# Mutating a nanobody against a YCII-related protein

The target is a YCII-related domain-containing protein from Mycoplasmatota, possibly just one domain of it: MKTFIYQLKLDPRLYDNHAWTDEGKKAVECHYIRLKEDFEKGIIIHVGRTEDPTYDGFGIVVFNALSIEEAKAYMLDDPAVKGGQMTAKVFPYKQAFHQ

The starting binder is a nanobody (VHH): QVQLQESGGGLVQAGGSLRLSCAASGTILEFYDSGWYRQAPGKERELVASIEFDGSTNYADSVKGRFTISRDNAKNTVYLQMNSLKPEDTAVYYCAVGLPSFLRPRGTYDYWGQGTQVTVSS

In silico complex, binder last:
């Protein structure tokens, strides 16, 4: 198992509150359901997000996978990425300090 | 098809207590910010209390120390415990639910209940 991080950015259109749809809100809910379930299974080490609600804000998912290919597939299967509410990019990741 | 149903309102004498409930269906409150708002006749709707995705709470100055917001994830319900009620607390109380404040400005809510009347007599 190797550690990876994917960084999430909200689609720029969604900083306009009017642009959110019920389908988009549901995709984000499903995104959190998946993250919580996979955290409880031990696949995910940490999930967090900046508290900045502006365009500079971003989220992170730190997780284990067997390869960068598997990690990329995992990121692309995220409901908010598939639905287009968020874009993401995955990187190999080293946890320098953690509790 | 998200629905929020408030209950627990009614008539109470000053100094009394009430507990409001907001039961949610079609959504999982654990993954949202929730709040209680109130609106008295002729006044703007105002935030009373909020509870965020991470459990952080915030209260209007007028209710601090008297009101407590909480969330029961197993029951998918948010509560407002209102103690030491005053006539100025008389209002329709609304439950509100929205995507977390780390995605959108605090106070942005997507779903609203129909409201429950709280009347505090002197």
């Amino acid at each position: 198992m190797k550690t990876f991080i994917y960084q999430l950015k909200l689609d720029p259109r969604l900083y306009d509150n009017h642009a959110w749809t019920d389908e988009g809100k549901k995709a984000v809910e499903c995104h959190y359901i998946r993250l919580k379930e996979d955290f409880e299974k031990g696949i995910i080490i940490h999930v967090g997000r900046t508290e900045d609600p502006t365009y500079d804000g971003f989220g992170i998912v730190v997780f284990n996978a067997l390869s960068i290919e598997e990690a990329k597939a995992y990121m692309l299967d995220d409901p908010a990425v598939k639905g287009g509410q968020m874009t993401a990019k995955v990187f190999p990741y080293k946890q320098a300090f953690h509790q | 098809q998200v629905q929020l149903q408030e209950s627990g309102g009614g008539l109470v004498q000053a100094g009394g207590s009430l507990r409001l409930s907001c039961a949610a269906s079609g959504t999982i409150l654990e993954f949202y910010d929730s709040g209680w708002y109130r609106q008295a006749p002729g006044k703007e709707r105002e935030l009373v209390a909020s509870i965020e995705f991470d459990g952080s709470t915030n209260y209007a100055d007028s209710v601090k120390g008297r009101f407590t917001i909480s969330r029961d994830n197993a029951k998918n319900t948010v509560y407002l415990q209102m103690n030491s009620l005053k006539p100025e607390d008389t209002a329709v109380y609304y439950c509100a639910v929205g995507l977390p404040s780390f995605l959108r400005p605090r106070g942005t809510y997507d779903y609203w209940g129909q409201g429950t009347q709280v009347t505090v007599s002197s």

The site centres on a target helix presenting Lys25, Val28, Glu29, Tyr32, Ile33 and Lys36, with Asn17, Trp20 and the strand residue Arg49 alongside. The binder's CDR1 lies against the helix, CDR2 adds a phenylalanine, and CDR3 reaches from the helix to those neighbours.

Every structure and binding outcome here is computed, not measured. Numbering runs sequentially along each chain, without an antibody scheme. Each trial mutates the binder and is compared with the best design so far.

## Trial 1: Asp27 and His102

Aspartate goes in place of Thr27, which hydrogen-bonds to target Glu29, and histidine in place of Phe102, which lies against target Tyr32 and Arg49. The predicted effect is strongly negative, and no reliable pose emerges. Aspartate may repel Glu29, while histidine offers less hydrophobic surface; either could be responsible.

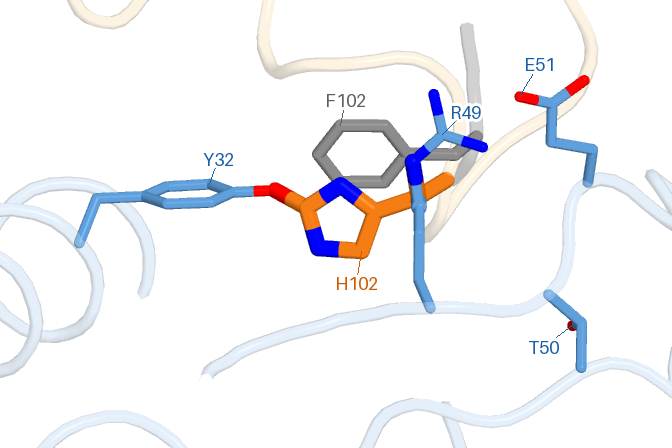
Histidine in place of Phe102 near target Tyr32, Arg49 and Glu51, with the old side chain gray, the new one orange and target residues blue. In every panel, a dashed line is a polar contact in that particular model; some don't hold up in repeat predictions, and the text doesn't count them.

## Trial 2: Val103

Valine goes in place of Leu103, a CDR3 residue resting on target Arg49. The variant underperforms in silico. Valine meets target Trp20 and Tyr32 but leaves Arg49, so perhaps the shorter side chain fills this space less well.

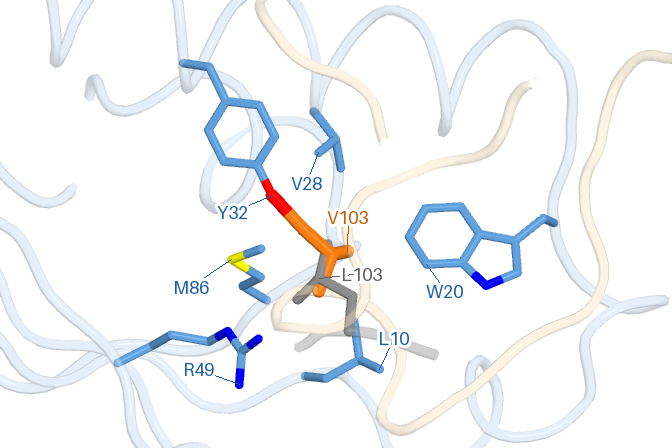
Valine in place of Leu103, with target Trp20, Tyr32 and Arg49.

## Trial 3: Met103

Methionine in place of Leu103 alters the same contact with target Arg49. This is predicted to impair binding severely, leaving the binder's position uncertain. Methionine's flexibility may cost it, and hydrophobicity alone seems insufficient here.

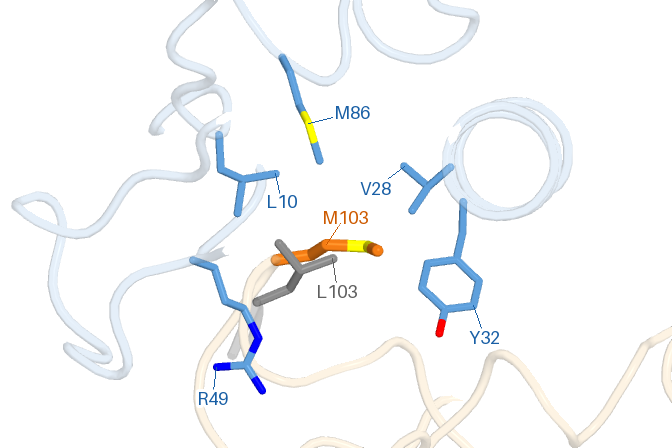
Methionine in place of Leu103, with target Leu10, Arg49 and Met86.

## Trial 4: Ile104 and Tyr110

Isoleucine goes in place of Arg104, which hydrogen-bonds to target Asn17 and leans on Trp20, and tyrosine in place of Asp110, the salt-bridge partner of target Lys25. Predicted binding diminishes sharply, with no dependable model of the complex. Removing two polar anchors at once is a plausible cause.

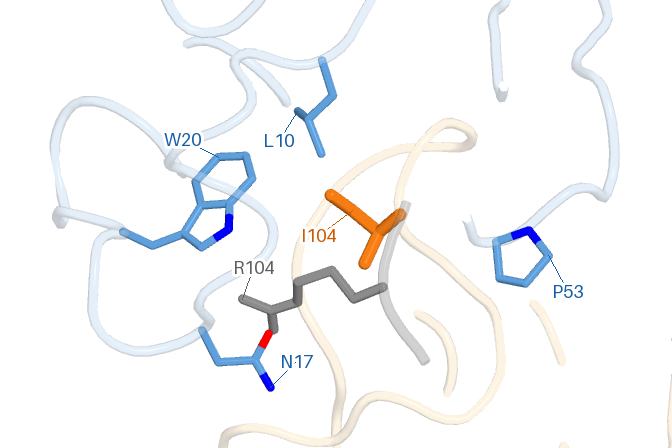
Isoleucine in place of Arg104, with target Asn17 and Trp20.

## Trial 5: Tyr26 and Asp27

Here CDR1 takes tyrosine in place of Gly26, which grazes target Lys26, and aspartate in place of Thr27, the hydrogen-bond partner of target Glu29. The pair is predicted to be highly deleterious, and the pose is unresolved. Aspartate beside Glu29 is again suspect, although losing glycine could also strain the loop.

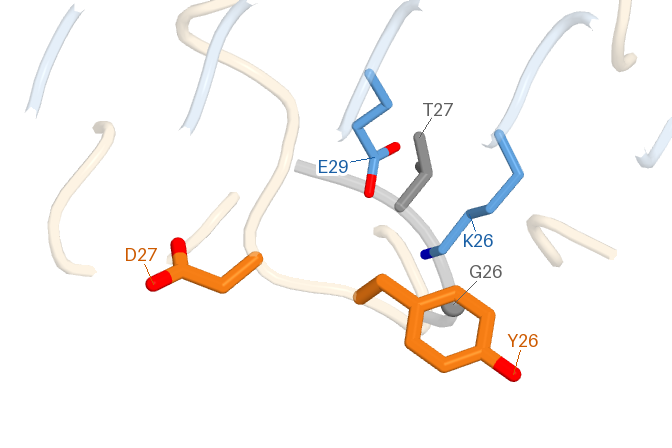
Tyrosine in place of Gly26 and aspartate in place of Thr27, overlaid on the earlier pose with target Lys26 and Glu29.

## Trial 6: His28 and Glu110

Histidine goes in place of Ile28, which touches target Ile33 and makes a backbone hydrogen bond with Glu29, and glutamate in place of Asp110, opposite target Lys25. The variant underperforms badly in silico and finds no convincing placement. Since the charge at 110 is preserved, glutamate's extra length or histidine's shape may be the problem.

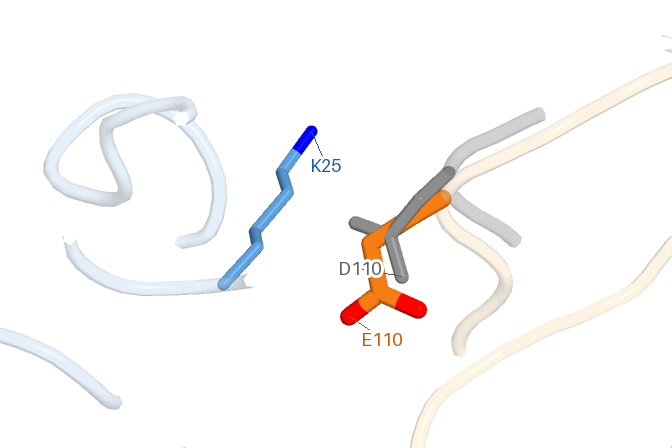
Glutamate in place of Asp110, with target Lys25.

## Trial 7: Ile99

Isoleucine goes in place of Leu99, which nestles among target Trp20, Lys25 and Val28. The predicted effect is negative. Isoleucine keeps the first two contacts but loses Val28, suggesting that branching nearer the backbone fits this patch less well.

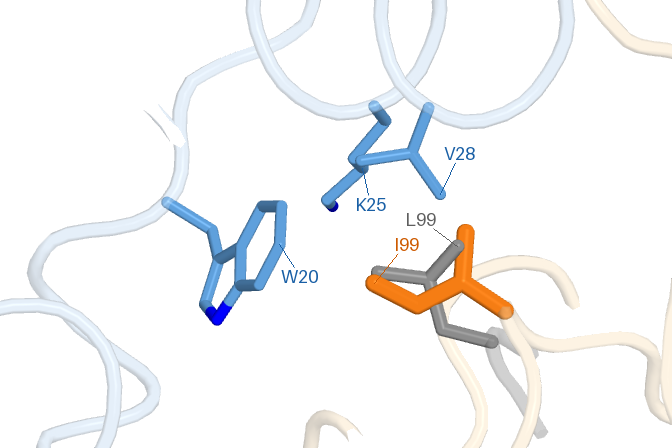
Isoleucine in place of Leu99, with target Trp20, Lys25 and Val28.

## Trial 8: Gly53 and Ser100

Glycine goes in place of CDR2's Phe53, which rests against target Tyr32, and serine in place of Pro100, which only brushes that ring. Together they are predicted to diminish binding greatly, and no trustworthy pose remains. Lost aromatic packing and a looser CDR3 are both possible reasons.

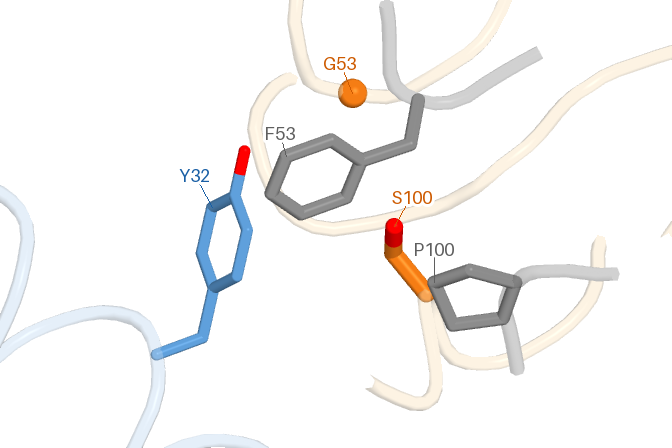
Glycine in place of Phe53 and serine in place of Pro100, with target Tyr32.

## Trial 9: Tyr31 and Gly104

Tyrosine goes in place of Phe31, which covers target Tyr32, Ile33 and Lys36, and glycine in place of Arg104, which meets target Asn17 and Trp20. The predicted effect is a large loss, with the docking uncertain. Glycine cannot reproduce arginine's side-chain contacts, though the added hydroxyl at 31 may also hurt.

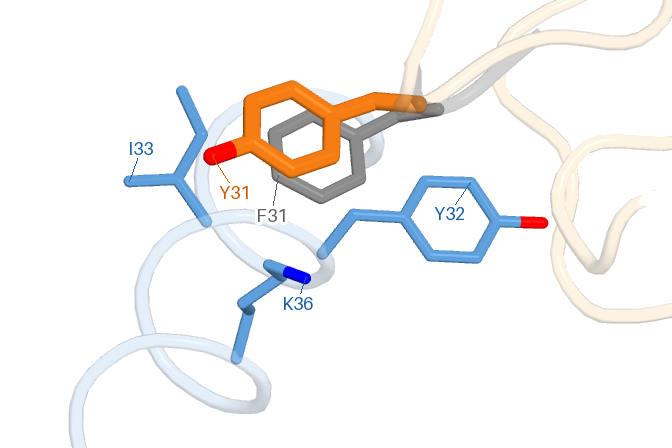
Tyrosine in place of Phe31, with target Tyr32, Ile33 and Lys36.

## Trial 10: Trp32

Tryptophan goes in place of the binder's own Tyr32, which touches and hydrogen-bonds to target Glu29. The mutation is predicted to improve binding and is carried forward. Tryptophan keeps that bond and lies against target Lys25, whose aliphatic stem probably suits the broader ring. Nearby, binder Glu30 gains a hydrogen bond to target Tyr32, while binder Phe31 trades target Ile33 and Lys36 for Val28.

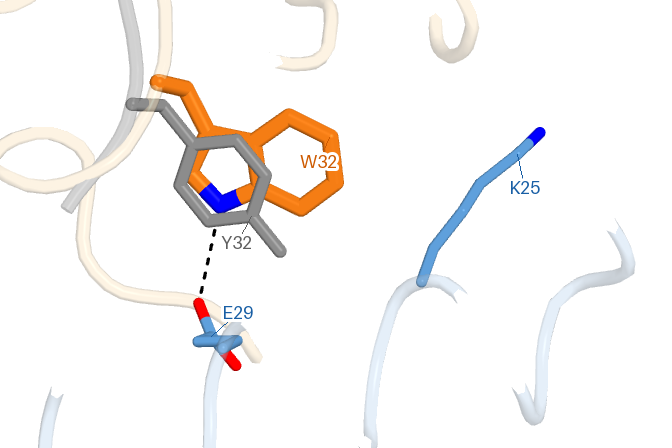
Tryptophan in place of binder Tyr32, with target Lys25 and Glu29.

## Trial 11: Tyr103 and Asn108

Tyrosine goes in place of Leu103, now only skimming target Leu10 and Arg49, and asparagine in place of Thr108, marginally in contact with target Asn17. The variant outperforms the best design so far in silico, and both mutations stay. Tyrosine reaches target Leu10, Trp20, Val28 and Met86, apparently filling a hydrophobic hollow, and asparagine hydrogen-bonds to Asn17. Either could explain the gain, which comes despite binder Trp32 losing its bond to target Glu29.

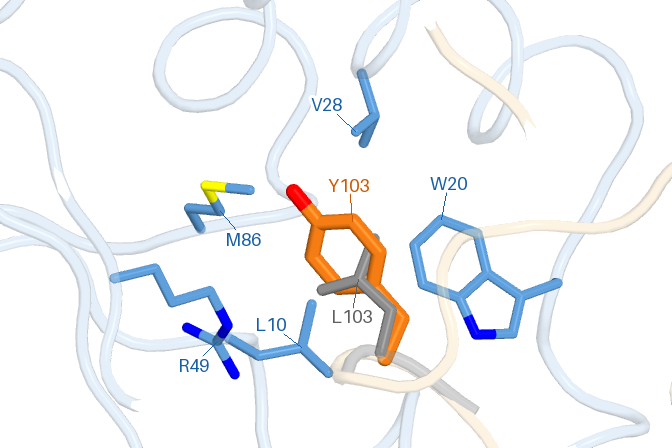
Tyrosine in place of Leu103, with target Leu10, Trp20, Val28 and Met86.

## Trial 12: Arg27

Arginine goes in place of Thr27, still hydrogen-bonded to target Glu29. This is predicted to be strongly deleterious. Despite its complementary charge, arginine finds no stable partner. The pose shifts, and binder Ile28 loses its backbone bond to Glu29 and its contacts with target Tyr32 and Ile33, which probably accounts for the decline.

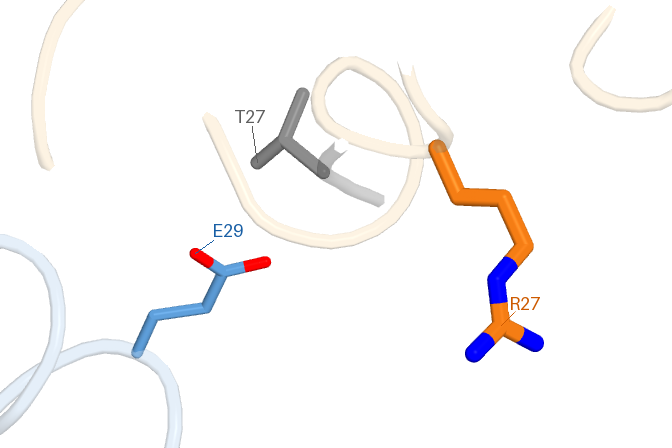
Arginine in place of Thr27, with target Glu29.

## Trial 13: Gly31 and Pro103

Glycine goes in place of Phe31, now against target Val28, Glu29 and Tyr32, and proline in place of Tyr103, which occupies the hollow by target Leu10 and Met86. The pair is predicted to impair binding heavily and yields no credible pose. Removing an aromatic ring from each of two loops likely strips away too much packing.

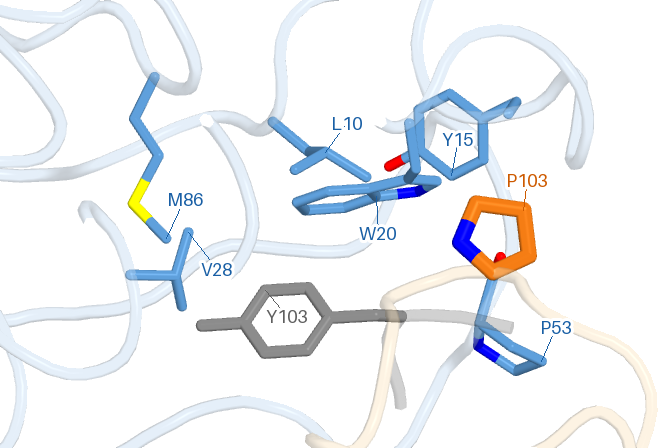
Proline in place of Tyr103, overlaid on the earlier pose with target Leu10, Trp20, Val28 and Met86.

## Trial 14: Arg27 and Lys28

Arginine goes in place of Thr27, and lysine in place of Ile28. Both old residues hydrogen-bond to target Glu29, and the isoleucine also touches target Tyr32 and Ile33. The combination is predicted to boost binding and becomes the best design so far.

Arginine now hydrogen-bonds to the backbone of target Asp22 and lies along Glu29 and Lys26, despite the latter's like charge. Lysine keeps the backbone bond to Glu29 and the Ile33 contact. Binder Trp32 regains its bond to target Glu29, and binder Phe31 returns to target Ile33 and Lys36. Given trial 12, Lys28 appears to let the loop accommodate arginine, though lysine alone is untested.

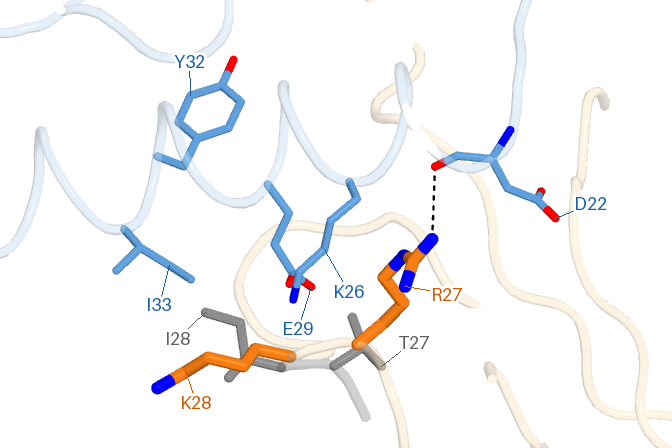
Arginine in place of Thr27 and lysine in place of Ile28, with target Asp22, Lys26, Glu29 and Ile33.

## Trial 15: Leu31 and Glu103

Leucine goes in place of Phe31, which spans target Tyr32, Ile33 and Lys36, and glutamate in place of Tyr103, which by now hydrogen-bonds to target Tyr32 and touches Leu10, Val28, Arg49 and Met86. The predicted effect is markedly negative. The pose moves, leucine loses Ile33, and glutamate retains only Met86. A carboxylate probably suits the hydrophobic hollow poorly, although leucine may share the blame.

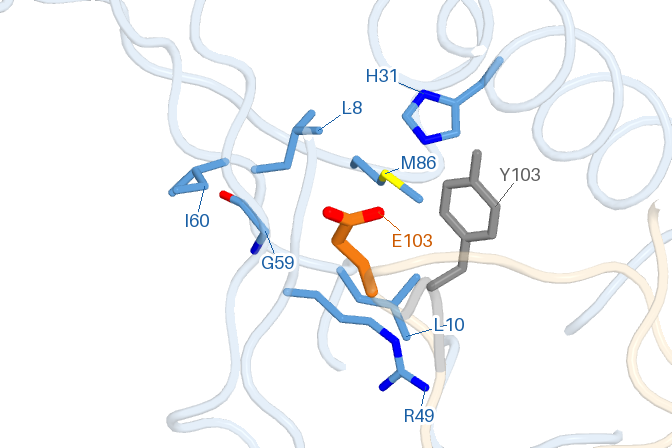
Glutamate in place of Tyr103 near target Leu10, Arg49 and Met86, with the old binder superposed on the new pose.

## Trial 16: Asn28 and Tyr102

Asparagine goes in place of Lys28, which meets target Glu29 and Ile33, and tyrosine in place of Phe102, which touches target Tyr32, Arg49 and Glu51 and makes a backbone hydrogen bond with Arg49. The variant underperforms by a wide margin in silico. Asparagine keeps the Glu29 bond but loses Ile33; tyrosine only rests against Arg49. Binder Tyr103 also loses target Leu10 and Arg49, so the damage seems to spread beyond the two mutations.

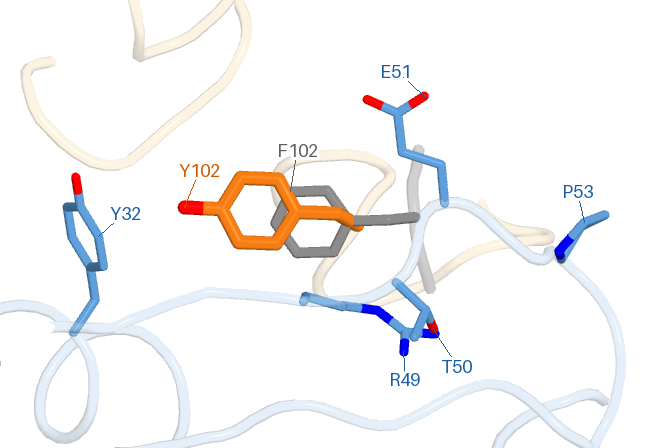
Tyrosine in place of Phe102, with target Tyr32, Arg49 and Glu51.

## The resulting design

The best design overall comes from trial 14 and carries Arg27, Lys28, Trp32, Tyr103 and Asn108: QVQLQESGGGLVQAGGSLRLSCAASGRKLEFWDSGWYRQAPGKERELVASIEFDGSTNYADSVKGRFTISRDNAKNTVYLQMNSLKPEDTAVYYCAVGLPSFYRPRGNYDYWGQGTQVTVSS

It far outperforms the starting nanobody in silico, and its interface is modelled with confidence.

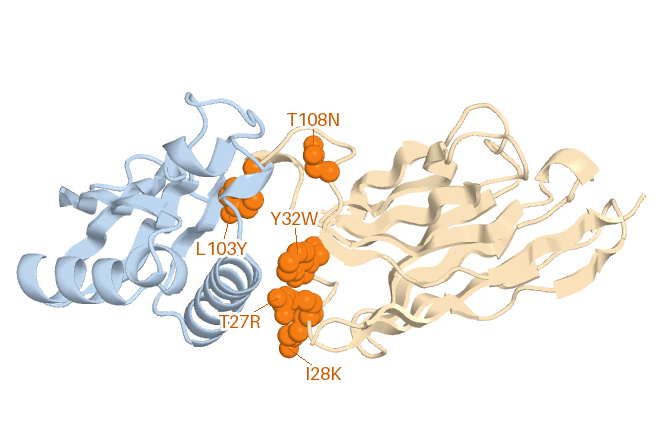
The whole complex, with the target pale blue, the binder pale orange and side chains that differ from the start as orange spheres.

## What this target wants

Along the helix, the predictions favor aromatic packing backed by polar anchors. Binder Phe31, Phe53 and Phe102 surround target Tyr32, while tryptophan at binder position 32 spans target Lys25 and Glu29. Binder Glu30 and Asp110 pair with target Lys36 and Lys25, respectively, and binder position 28 holds Glu29 through a backbone bond. Arginine at 27 is favored with Lys28 beside it, but not with Ile28.

In CDR3, the predictions favor leucine at 99 and tyrosine at 103, the latter filling the hollow by target Leu10, Val28 and Met86, together with hydrogen-bonding side chains at 104 and 108 facing target Asn17.

They argue against isoleucine at 99 and valine or methionine at 103. On weaker evidence from paired mutations, they also discourage acids at 27 or 103, proline at 103, and replacing Arg104, Asp110 or the three phenylalanines.